# Designing an antibody Fv against a DUF1902 protein

The target is a bacterial DUF1902 domain-containing protein, or possibly one domain of it.

Target sequence: MRNVIQSRTTGAFLAPSFEDGQPEWVMLLCEAAIVEDLETCVQLIEDHTEPFHRPQVIDLDDLYKKQEPTHG

Starting Fv: VH: QVQLVQSGAEVKKPGASVKVSCKASGYTFLLSTIEWVRQAPRQGLEWMGEISPLTGYLRLNQKFKDRVTMTRDTSTSTVYMELSSLRSEDTAVYYCARNQNFLGMDYWGQGTLVTVSS VL: DIVMTQTPLSLSVTPGQPASISCRSSQSLVLGNGNTFLYWYLHKPGQPPQLLIYEASNRFSGVPDRFSGSGSGTDFTLKISRVEAEDVGVYYCMQDPQDSSTFGGGTKVEIK

The two are predicted to dock like this:
């Protein structure tokens, strides 16, 4: 499973910080943290997000299926 | 195959409650939000609210917030919507739908007709 | 709440002719990341509603390319380049919420 955490309020994604591990919100999907399991997603949401963001877990593999090439 | 199967039609009297089930299969239940939409006769679609199976959080249309409850049972991949204090204007087809990855309501249940009559 | 206003209320279209449906929101539907949370659904008789367009302009999987969505901010349009008999039904725009989801009033499309 490849998951990202997205703010329902701003559309930004939760990303790792290089310095000292404080996550930050970024606008580009390519910069987002990829999280492999739902338990870790829940922990990140509880530890590092404010209720303002109403975060949602997004399954990248399901997202890409919706946009599969039609002409290979 | 993604599938949402709803409970059968119901006939109720004014003042009663109705509880409609929606069983999901064919995808990871916890990654979606389940939306509830109804359509009364000769009316448009009306969004009622949603439940997150992951957190149990609800987001409800203010019109219904005092009369609607939604629950989930993660062991059976099922959500329930209960509407209380029924009125004749609550006669409608009630749909559940999956919303995953902000892509919209891509899979819908078959609908449940609830008829409220004296 | 965000009010969604659709026009026209109904269309009667000769087969093979284009159709255009307008949707206006009372507030901008664009998020901080640039995404637009505007959706189009078709409700055919005897079926559940079906998703046509997500995020204003993207066709959902399996939707024919004669359907296209456009617009931004508060003004959106669904176009059908050549209406076919299978396109009959009621079309709804919908905003996917920051606070509450709302549908437009619907546009009935029928064949002349």
């Amino acid at each position: 499973m490849r998951n990202v955490i997205q703010s329902r309020t701003t559309g930004a994604f939760l990303a790792p910080s290089f310095e000292d591990g404080q996550p930050e919100w970024v606008m580009l999907l390519c910069e987002a943290a990829i999280v492999e399991d739902l338990e870790t997603c829940v922990q990140l949401i509880e530890d590092h997000t404010e209720p303002f963001h109403r975060p949602q877990v997004i399954d990248l593999d399901d997202l890409y299926k919706k946009q599969e090439p039609t002409h290979g | 195959q993604v599938q949402l199967v709803q409970s059968g039609a119901e006939v109720k009297k004014p003042g009663a409650s109705v509880k409609v089930s929606c069983k999901a299969s064919g995808y990871t239940f916890l990654l979606s939000t389940i939306e509830w939409v109804r359509q009364a006769p000769r009316q448009g679609l009306e969004w009622m609210g949603e439940i997150s199976p992951l957190t149990g959080y609800l987001r409800l249309n203010q019109k219904f917030k005092d009369r609607v409850t939604m629950t989930r049972d993660t062991s059976t991949s099922t959500v329930y919507m209960e509407l209380s204090s029924l009125r004749s204007e609550d006669t409608a087809v009630y749909y559940c739908a999956r919303n995953q990855n902000f892509l919209g309501m891509d899979y819908w249940g078959q609908g449940t007709l609830v008829t409220v009559s004296s | 709440d965000i009010v969604m206003t659709q026009t026209p209320l109904s269309l009667s279209v000769t087969p093979g002719q284009p159709a255009s449906i307008s949707c206006r929101s009372s507030q901008s539907l664009v998020l901080g990341n640039g995404n637009t949370f505007l959706y189009w659904y078709l409700h055919k008789p005897g079926q559940p509603p079906q998703l046509l367009i997500y995020e204003a302009s993207n066709r959902f999987s399996g939707v024919p390319d004669r359907f296209s969505g456009s617009g931004s901010g508060t003004d959106f349009t669904l176009k059908i380049s050549r209406v076919e008999a299978e396109d009959v039904g009621v079309y709804y725009c919908m905003q996917d919420p920051q606070d509450s989801s709302t549908f437009g009033g619907g546009t009935k499309v029928e064949i002349k």

The site combines strand residues such as Pro55 to Asp59, helical residues including Leu38, Val42 and Ile45, and loops bearing Arg8, Thr10, Arg54, Asp62 and Tyr64.

Antibody residues are marked HC (heavy chain) or LC (light chain) and numbered sequentially along each chain; unmarked residues belong to the target. All structures and binding outcomes here come from computation, not measurement. Each candidate is built from and compared with the reference, the best design so far.

## 1. HC T33Y/F102Q and LC Y54Q

The starting Fv cannot be placed reliably on the target, so the original residues have no assignable contacts. When binding is evaluated, these mutations are predicted to help, and the candidate becomes the reference.

HC Tyr33 and HC Gln102 both lie against Arg8. The tyrosine hydrogen-bonds to the Pro55 backbone, while the glutamine bonds to the Arg8 backbone and, through its own backbone, to Gln56. LC Gln54 finds no steady partner. The HC pair probably anchors the complex, though neither is tested alone.

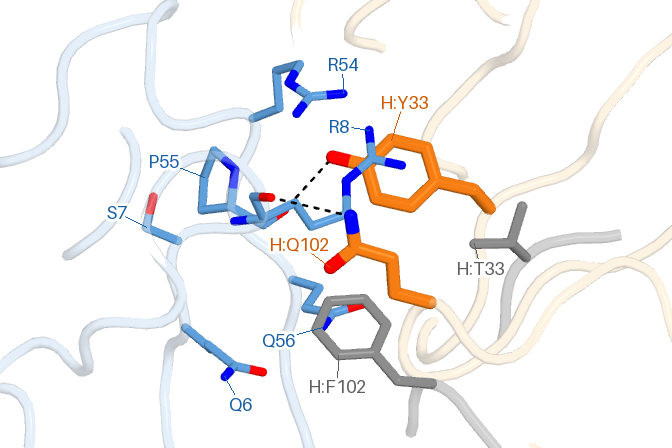
HC T33Y/F102Q near Arg8, Pro55 and Gln56, with old side chains gray, new ones orange and target residues blue. These views use one predicted model apiece and draw its polar contacts as dashes; the text counts only contacts that most of the models share.

## 2. HC Y33V/E50R and LC G32S

HC Tyr33 contacts Arg8 and Pro55, HC Glu50 forms a salt bridge with Arg8, and LC Gly32 grazes Thr10. If these mutations are made, the Fv is expected to bind far worse, so the reference stands.

No reliable complex emerges. Removing the ring while placing a positive charge beside Arg8 plausibly spoils that arginine's seat.

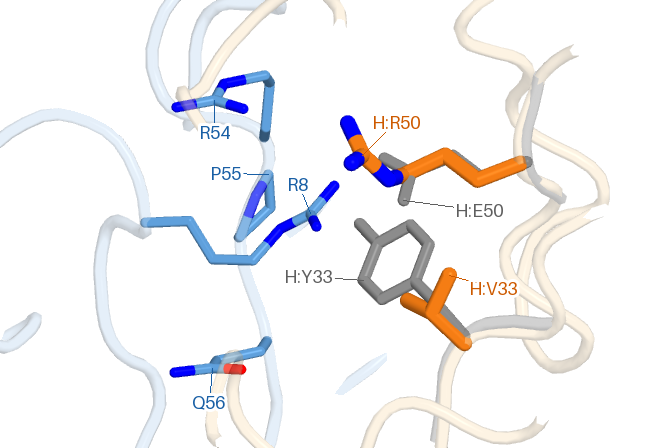
HC Y33V/E50R laid onto the earlier pose, beside Arg8, Arg54, Pro55 and Gln56.

## 3. HC L54I

HC Leu54 rests on Val42 and Val57. In the computational screen, this mutation is predicted to strengthen binding greatly, and it is carried forward.

HC Ile54 keeps both contacts and reaches Ile45, which HC Thr55 releases. Elsewhere, HC Tyr33 gains contacts with Pro55 and the Arg54 backbone, and HC Glu35 pairs with Arg8. Isoleucine branches closer to the backbone than leucine, so shape probably explains the better fit to this hydrophobic patch.

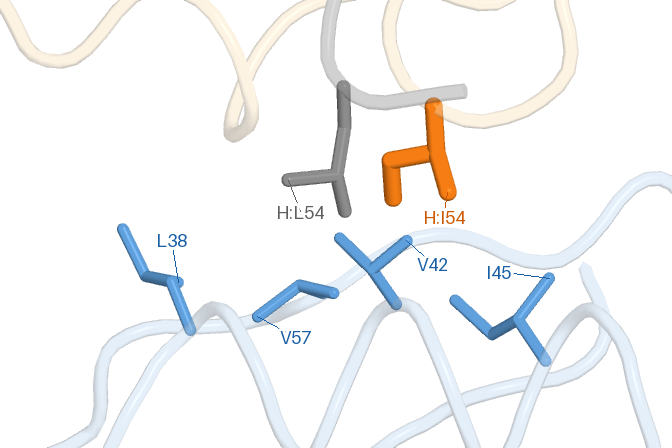
HC L54I among Leu38, Val42, Ile45 and Val57.

## 4. HC S52Y and LC G32P

HC Ser52 has no lasting contact, and LC Gly32 only brushes Thr10 and Met27. On evaluation, the pair helps predicted binding and joins the reference.

HC Tyr52 lies against Gln56 and hydrogen-bonds to the Val57 backbone, while LC Pro32 sits on Thr10. Nearby residues gain packing with Leu38 and Ile45, although salt bridges from HC Glu35 to Arg8 and HC Glu50 to Arg54 disappear. Either mutation may help by filling unused space.

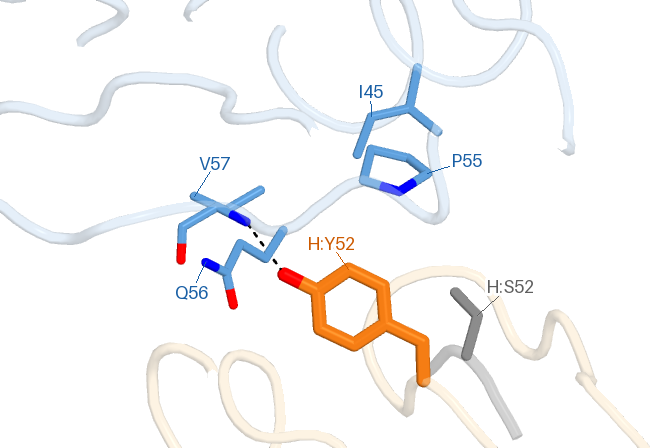
HC S52Y beside Ile45, Pro55, Gln56 and Val57.

## 5. HC T28N/N99D/Q100Y and LC F37Q

Of the original residues, only HC Gln100 has a steady contact, a hydrogen bond to Asp62. With these mutations, the Fv is expected to bind better, and all four are kept.

HC Tyr100 packs against Tyr64 and hydrogen-bonds to the backbones of Asp62 and Tyr64. HC Asn28 grazes Met1 and Leu38, HC Asp99 grazes Arg8, and LC Gln37 has no steady partner. The tyrosine's hold on the loop is a plausible contributor, but its share cannot be separated.

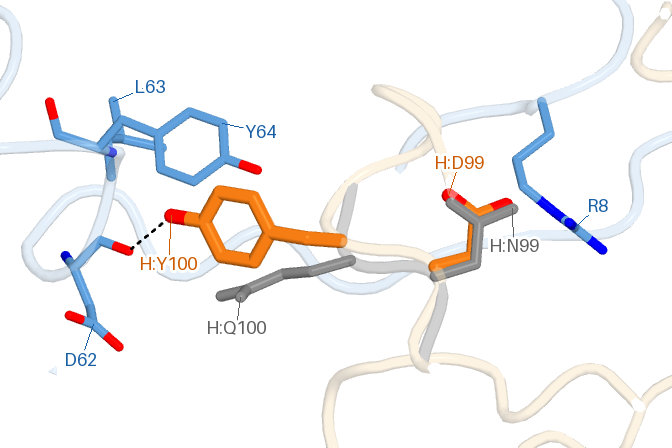
HC N99D/Q100Y with Arg8, Asp62, Leu63 and Tyr64.

## 6. HC Y33W/E50S

HC Tyr33 packs against Arg8, Pro55 and Gln56 and bonds to the target backbone; HC Glu50 pairs with Arg8. The screen predicts weaker binding, and the candidate is dropped.

HC Trp33 contacts Arg8 and Arg54 and still bonds to Pro55, but HC Ser50 loses the target. New salt bridges to Arg8 from HC Glu35 and HC Asp99 apparently cannot compensate. The cost may lie in the bulkier ring, the missing carboxylate or both.

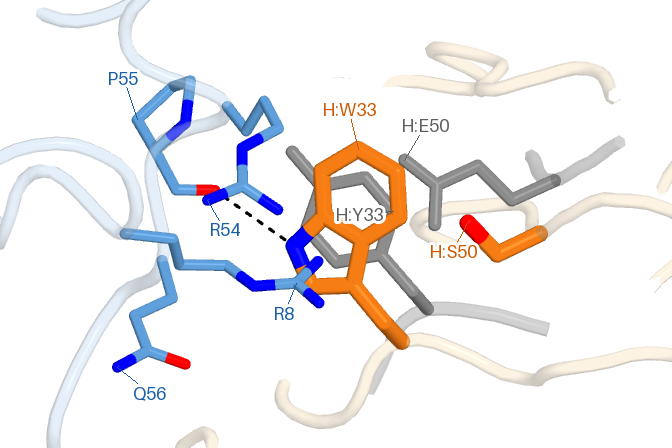
HC Y33W/E50S beside Arg8, Arg54, Pro55 and Gln56.

## 7. HC L31V/R59N

HC Leu31 touches Leu38 and Val57. HC Arg59 leans on Arg54, close to its positive charge and that of Arg8. Evaluated together, the mutations neither help nor hurt predicted binding appreciably, and the reference stays.

HC Val31 retains both hydrophobic contacts, while HC Asn59 hardly reaches the arginines. Relief of repulsion may be offset by lost packing.

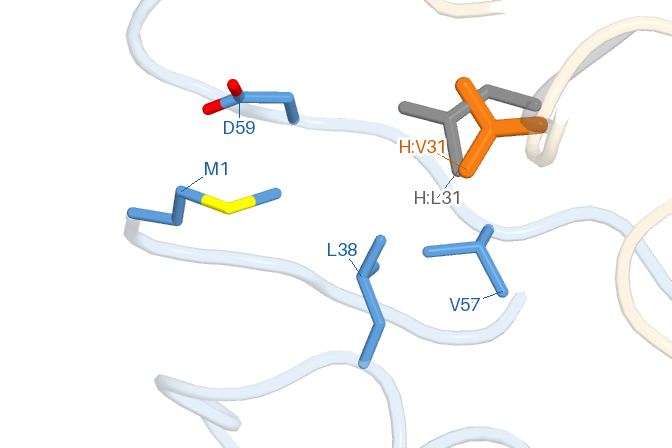
HC L31V near Met1, Leu38, Val57 and Asp59.

## 8. HC Y33M/E50Q/Y100T and LC L31Y

HC Tyr33 and HC Glu50 hold Arg8, HC Tyr100 holds Asp62 and Tyr64, and LC Leu31 covers Thr9 and Thr10. If all four change, the Fv is predicted to bind far worse, so none is kept.

The pose shifts. HC Met33 still touches Arg8, but HC Gln50 offers only a neutral hydrogen bond. HC Thr100 merely brushes Lys66, and LC Tyr31 disengages. Weakening several anchors at once probably explains the large loss.

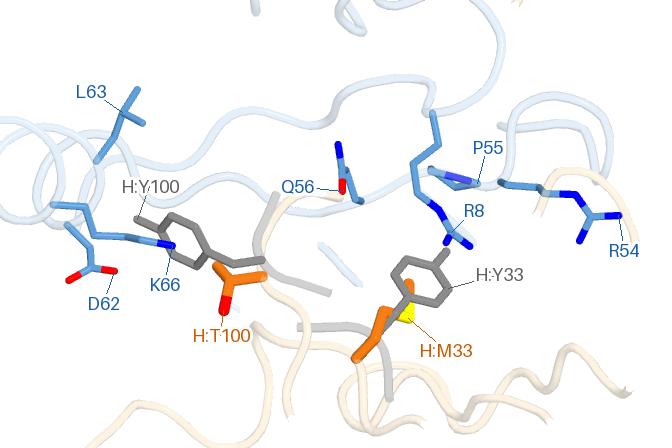
HC Y33M/Y100T with Arg8, Pro55, Asp62 and Lys66.

## 9. LC F60A

LC Phe60 makes only glancing contact with Tyr64. The screen predicts essentially unchanged binding, and the reference is retained.

LC Ala60 has no steady contact, and a few interactions rearrange elsewhere. This peripheral ring appears to contribute little.

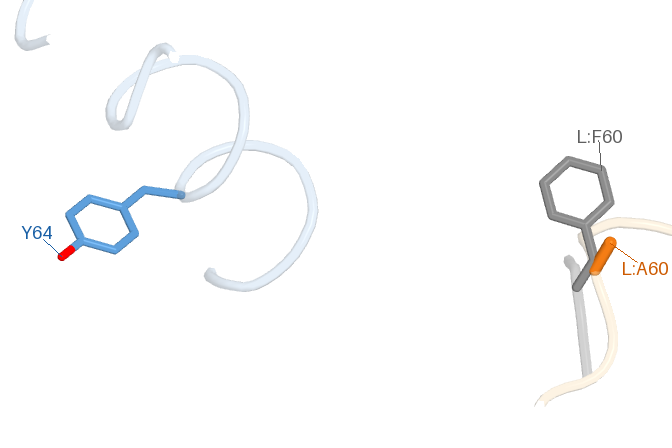
LC F60A beside Tyr64.

## 10. HC Y100L/Q102N and LC P97Y/Q98G

HC Tyr100 engages Asp62 and Tyr64, and HC Gln102 engages Arg8 and Gln56. The LC Pro97 backbone bonds to Arg54, which LC Gln98 grazes. On evaluation, the mutations hurt predicted binding and are discarded.

HC Leu100 only brushes Asp62. HC Asn102, a methylene shorter than glutamine, keeps the Gln56 bond but loses Arg8. The LC contacts with Arg54 survive, so the HC changes are the likelier cause.

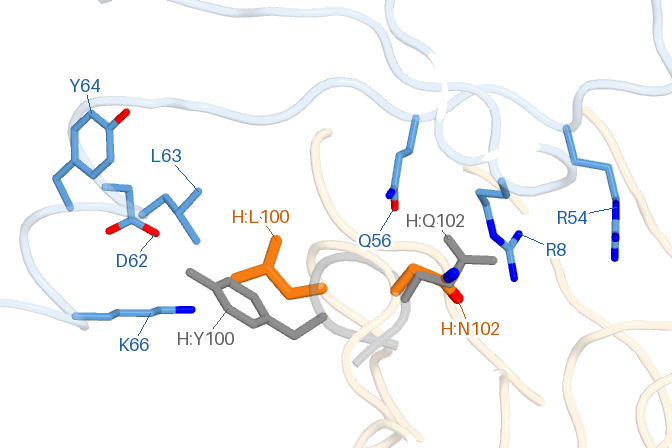
HC Y100L/Q102N near Arg8, Gln56, Asp62 and Tyr64.

## 11. HC Y52M/Q102E and LC Q54M

HC Tyr52 contacts Gln56 and Val57, HC Gln102 contacts Arg8 and Gln56, and LC Gln54 now grazes Tyr64. With these replacements, the Fv is expected to bind worse; the reference stands.

HC Met52 and HC Glu102 make only faint contacts, and LC Met54 makes no steady one. Glutamate might seem suited to Arg8, but it lacks glutamine's amide hydrogen-bond donor. Lost bonds to the target backbone at both HC positions may explain the result.

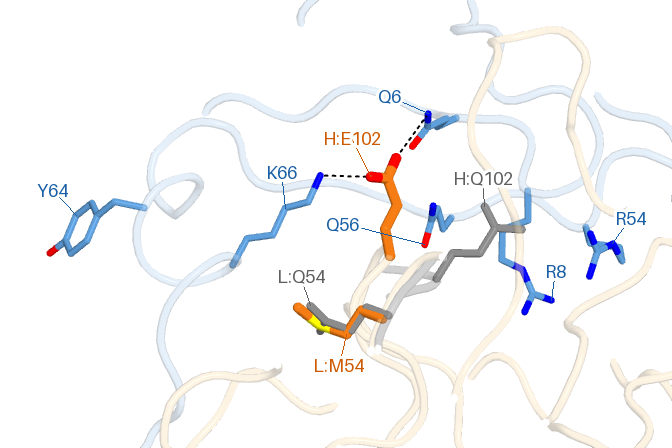
HC Q102E and LC Q54M with Gln6, Arg8, Gln56 and Tyr64.

## 12. HC Y52K/R59N

HC Tyr52 lies along Gln56 and Val57, and HC Arg59 against Arg54. The screen predicts weakened binding, so the pair is set aside.

Both new side chains only skim the target. Because HC R59N is tolerated in candidate 7, suspicion falls on HC Lys52, whose flexible chain reproduces neither the tyrosine's packing nor its hydrogen bond.

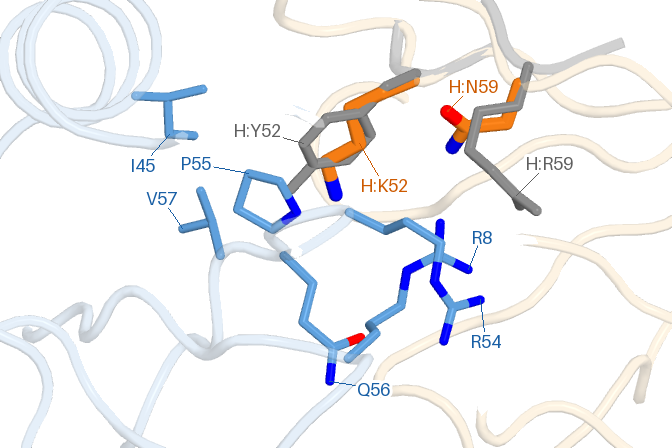
HC Y52K/R59N near Arg8, Arg54, Gln56 and Val57.

## 13. HC Y100F/Q102R and LC P32K

HC Tyr100 bonds to Asp62 and Tyr64, HC Gln102 bonds to Arg8 and Gln56, and LC Pro32 rests on Thr10. Evaluation shows a large loss in predicted binding, and the candidate is dropped.

HC Phe100, lacking the hydroxyl, loses those bonds and touches Gln67 instead. HC Arg102 keeps Arg8 but loses Gln56. LC Lys32 moves to Met27, and neighbouring contacts with Thr9 and Thr10 vanish. The damage is probably spread across both chains.

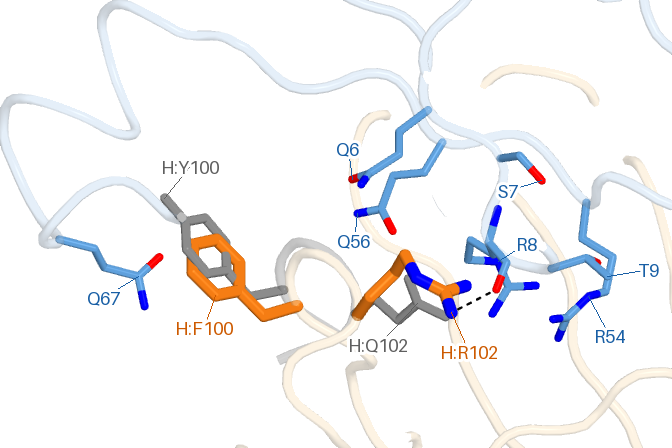
HC Y100F/Q102R with Arg8, Thr9, Gln56 and Gln67.

## 14. HC Y52V/I54G

HC Tyr52 engages Gln56 and Val57, while HC Ile54 now sits on Leu38 and Val42. If both are shortened, the Fv is expected to bind far worse, so the reference stays.

HC Val52 loses steady contact, and HC Gly54 scarcely reaches Val42 and Glu46. The pose shifts, with HC Glu50 trading Arg8 for Arg54. Bulk in this loop probably helps set the orientation of the whole Fv.

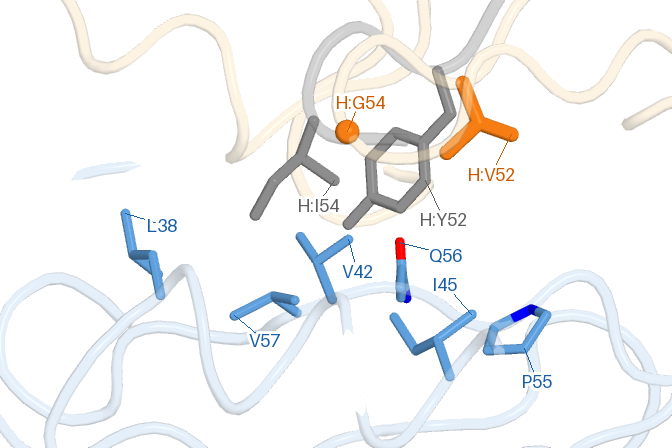
HC Y52V/I54G near Leu38, Val42, Gln56 and Val57.

## 15. HC L31I and LC P32F

HC Leu31 contacts Leu38 and Val57, and LC Pro32 contacts Thr10. The screen predicts about the same binding, and neither mutation is adopted.

Both replacements keep those partners, suggesting that these positions accept nonpolar side chains of differing shape.

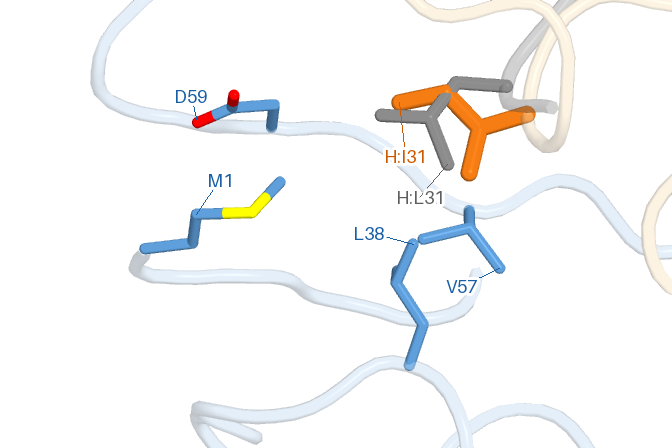
HC L31I beside Met1, Leu38, Val57 and Asp59.

## 16. HC Y33F

HC Tyr33 packs against Arg8, Pro55 and Gln56 and hydrogen-bonds to the Arg54 and Pro55 backbones. Evaluated alone, removing its hydroxyl neither helps nor hurts predicted binding appreciably. The reference keeps tyrosine.

HC Phe33 loses the hydrogen bonds but stays against Arg8 and Gln56. The ring therefore seems to do most of the work: a hydrogen bond can be present without adding much.

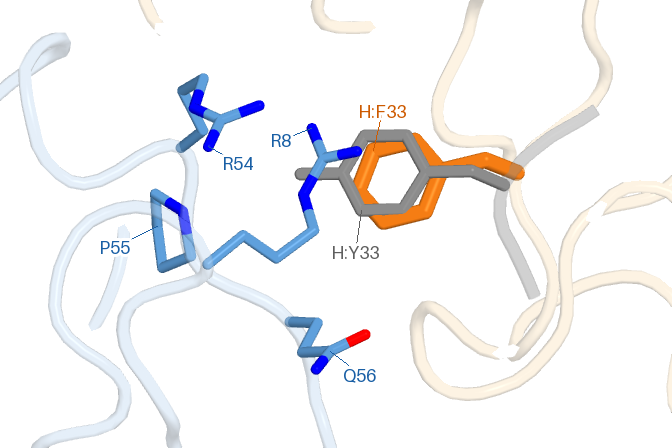
HC Y33F beside Arg8, Arg54, Pro55 and Gln56.

## 17. HC Y33R/Y57R/Y100P and LC D96I

HC Tyr33 lies on Arg8 and the strand, HC Tyr57 grazes Ile45 and Glu46, HC Tyr100 holds Asp62 and Tyr64, and LC Asp96 forms a salt bridge with Arg54. With these mutations, the Fv is predicted to bind far worse, and they are discarded.

The pose shifts. HC Arg33 brings positive charge near Arg54, LC Ile96 cannot form the salt bridge, HC Pro100 disengages, and HC Arg57 remains peripheral. Repulsion and lost anchors probably act together.

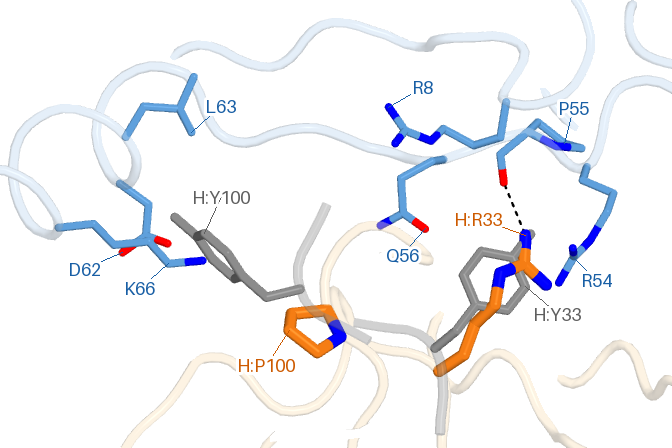
HC Y33R/Y100P with Arg8, Arg54, Pro55 and Asp62.

## What this target wants from a binder

Candidate 5 is the best design overall, predicted to bind far better than the start. It carries HC T28N/T33Y/S52Y/L54I/N99D/Q100Y/F102Q and LC G32P/F37Q/Y54Q.

Final Fv: VH: QVQLVQSGAEVKKPGASVKVSCKASGYNFLLSYIEWVRQAPRQGLEWMGEIYPITGYLRLNQKFKDRVTMTRDTSTSTVYMELSSLRSEDTAVYYCARDYNQLGMDYWGQGTLVTVSS VL: DIVMTQTPLSLSVTPGQPASISCRSSQSLVLPNGNTQLYWYLHKPGQPPQLLIQEASNRFSGVPDRFSGSGSGTDFTLKISRVEAEDVGVYYCMQDPQDSSTFGGGTKVEIK

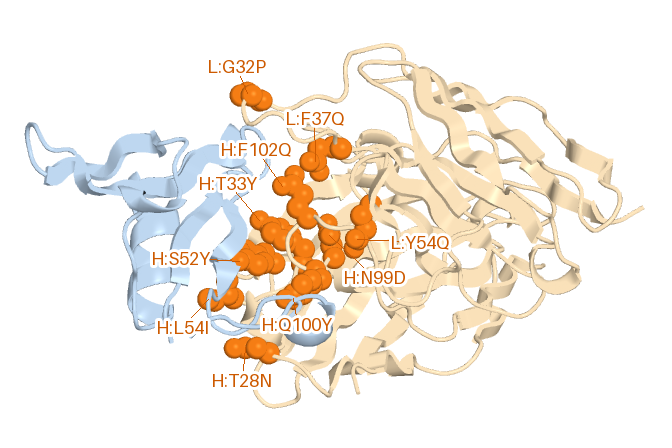
The final complex, with the target pale blue, the binder pale orange and side chains that differ from the start as orange spheres.

The predictions favor surrounding Arg8 with tyrosine or phenylalanine at HC 33, glutamate at HC 50 and glutamine at HC 102, while LC Asp96 pairs with Arg54. They favor isoleucine at HC 54 on the hydrophobic helix face, tyrosine at HC 52 along Gln56 and Val57, and tyrosine at HC 100 against the Tyr64 loop. Nonpolar residues suit HC 31 beside Leu38, and LC 31 and LC 32 beside Thr10. Among these positions, only HC 54 and HC 33 are probed singly, so the other preferences are inferred from combined mutations.

The changes to avoid, by these predictions, are shrinking HC 52 and HC 54, replacing the tyrosine at HC 100, removing the carboxylates that face Arg8 and Arg54, and adding positive charge near those arginines.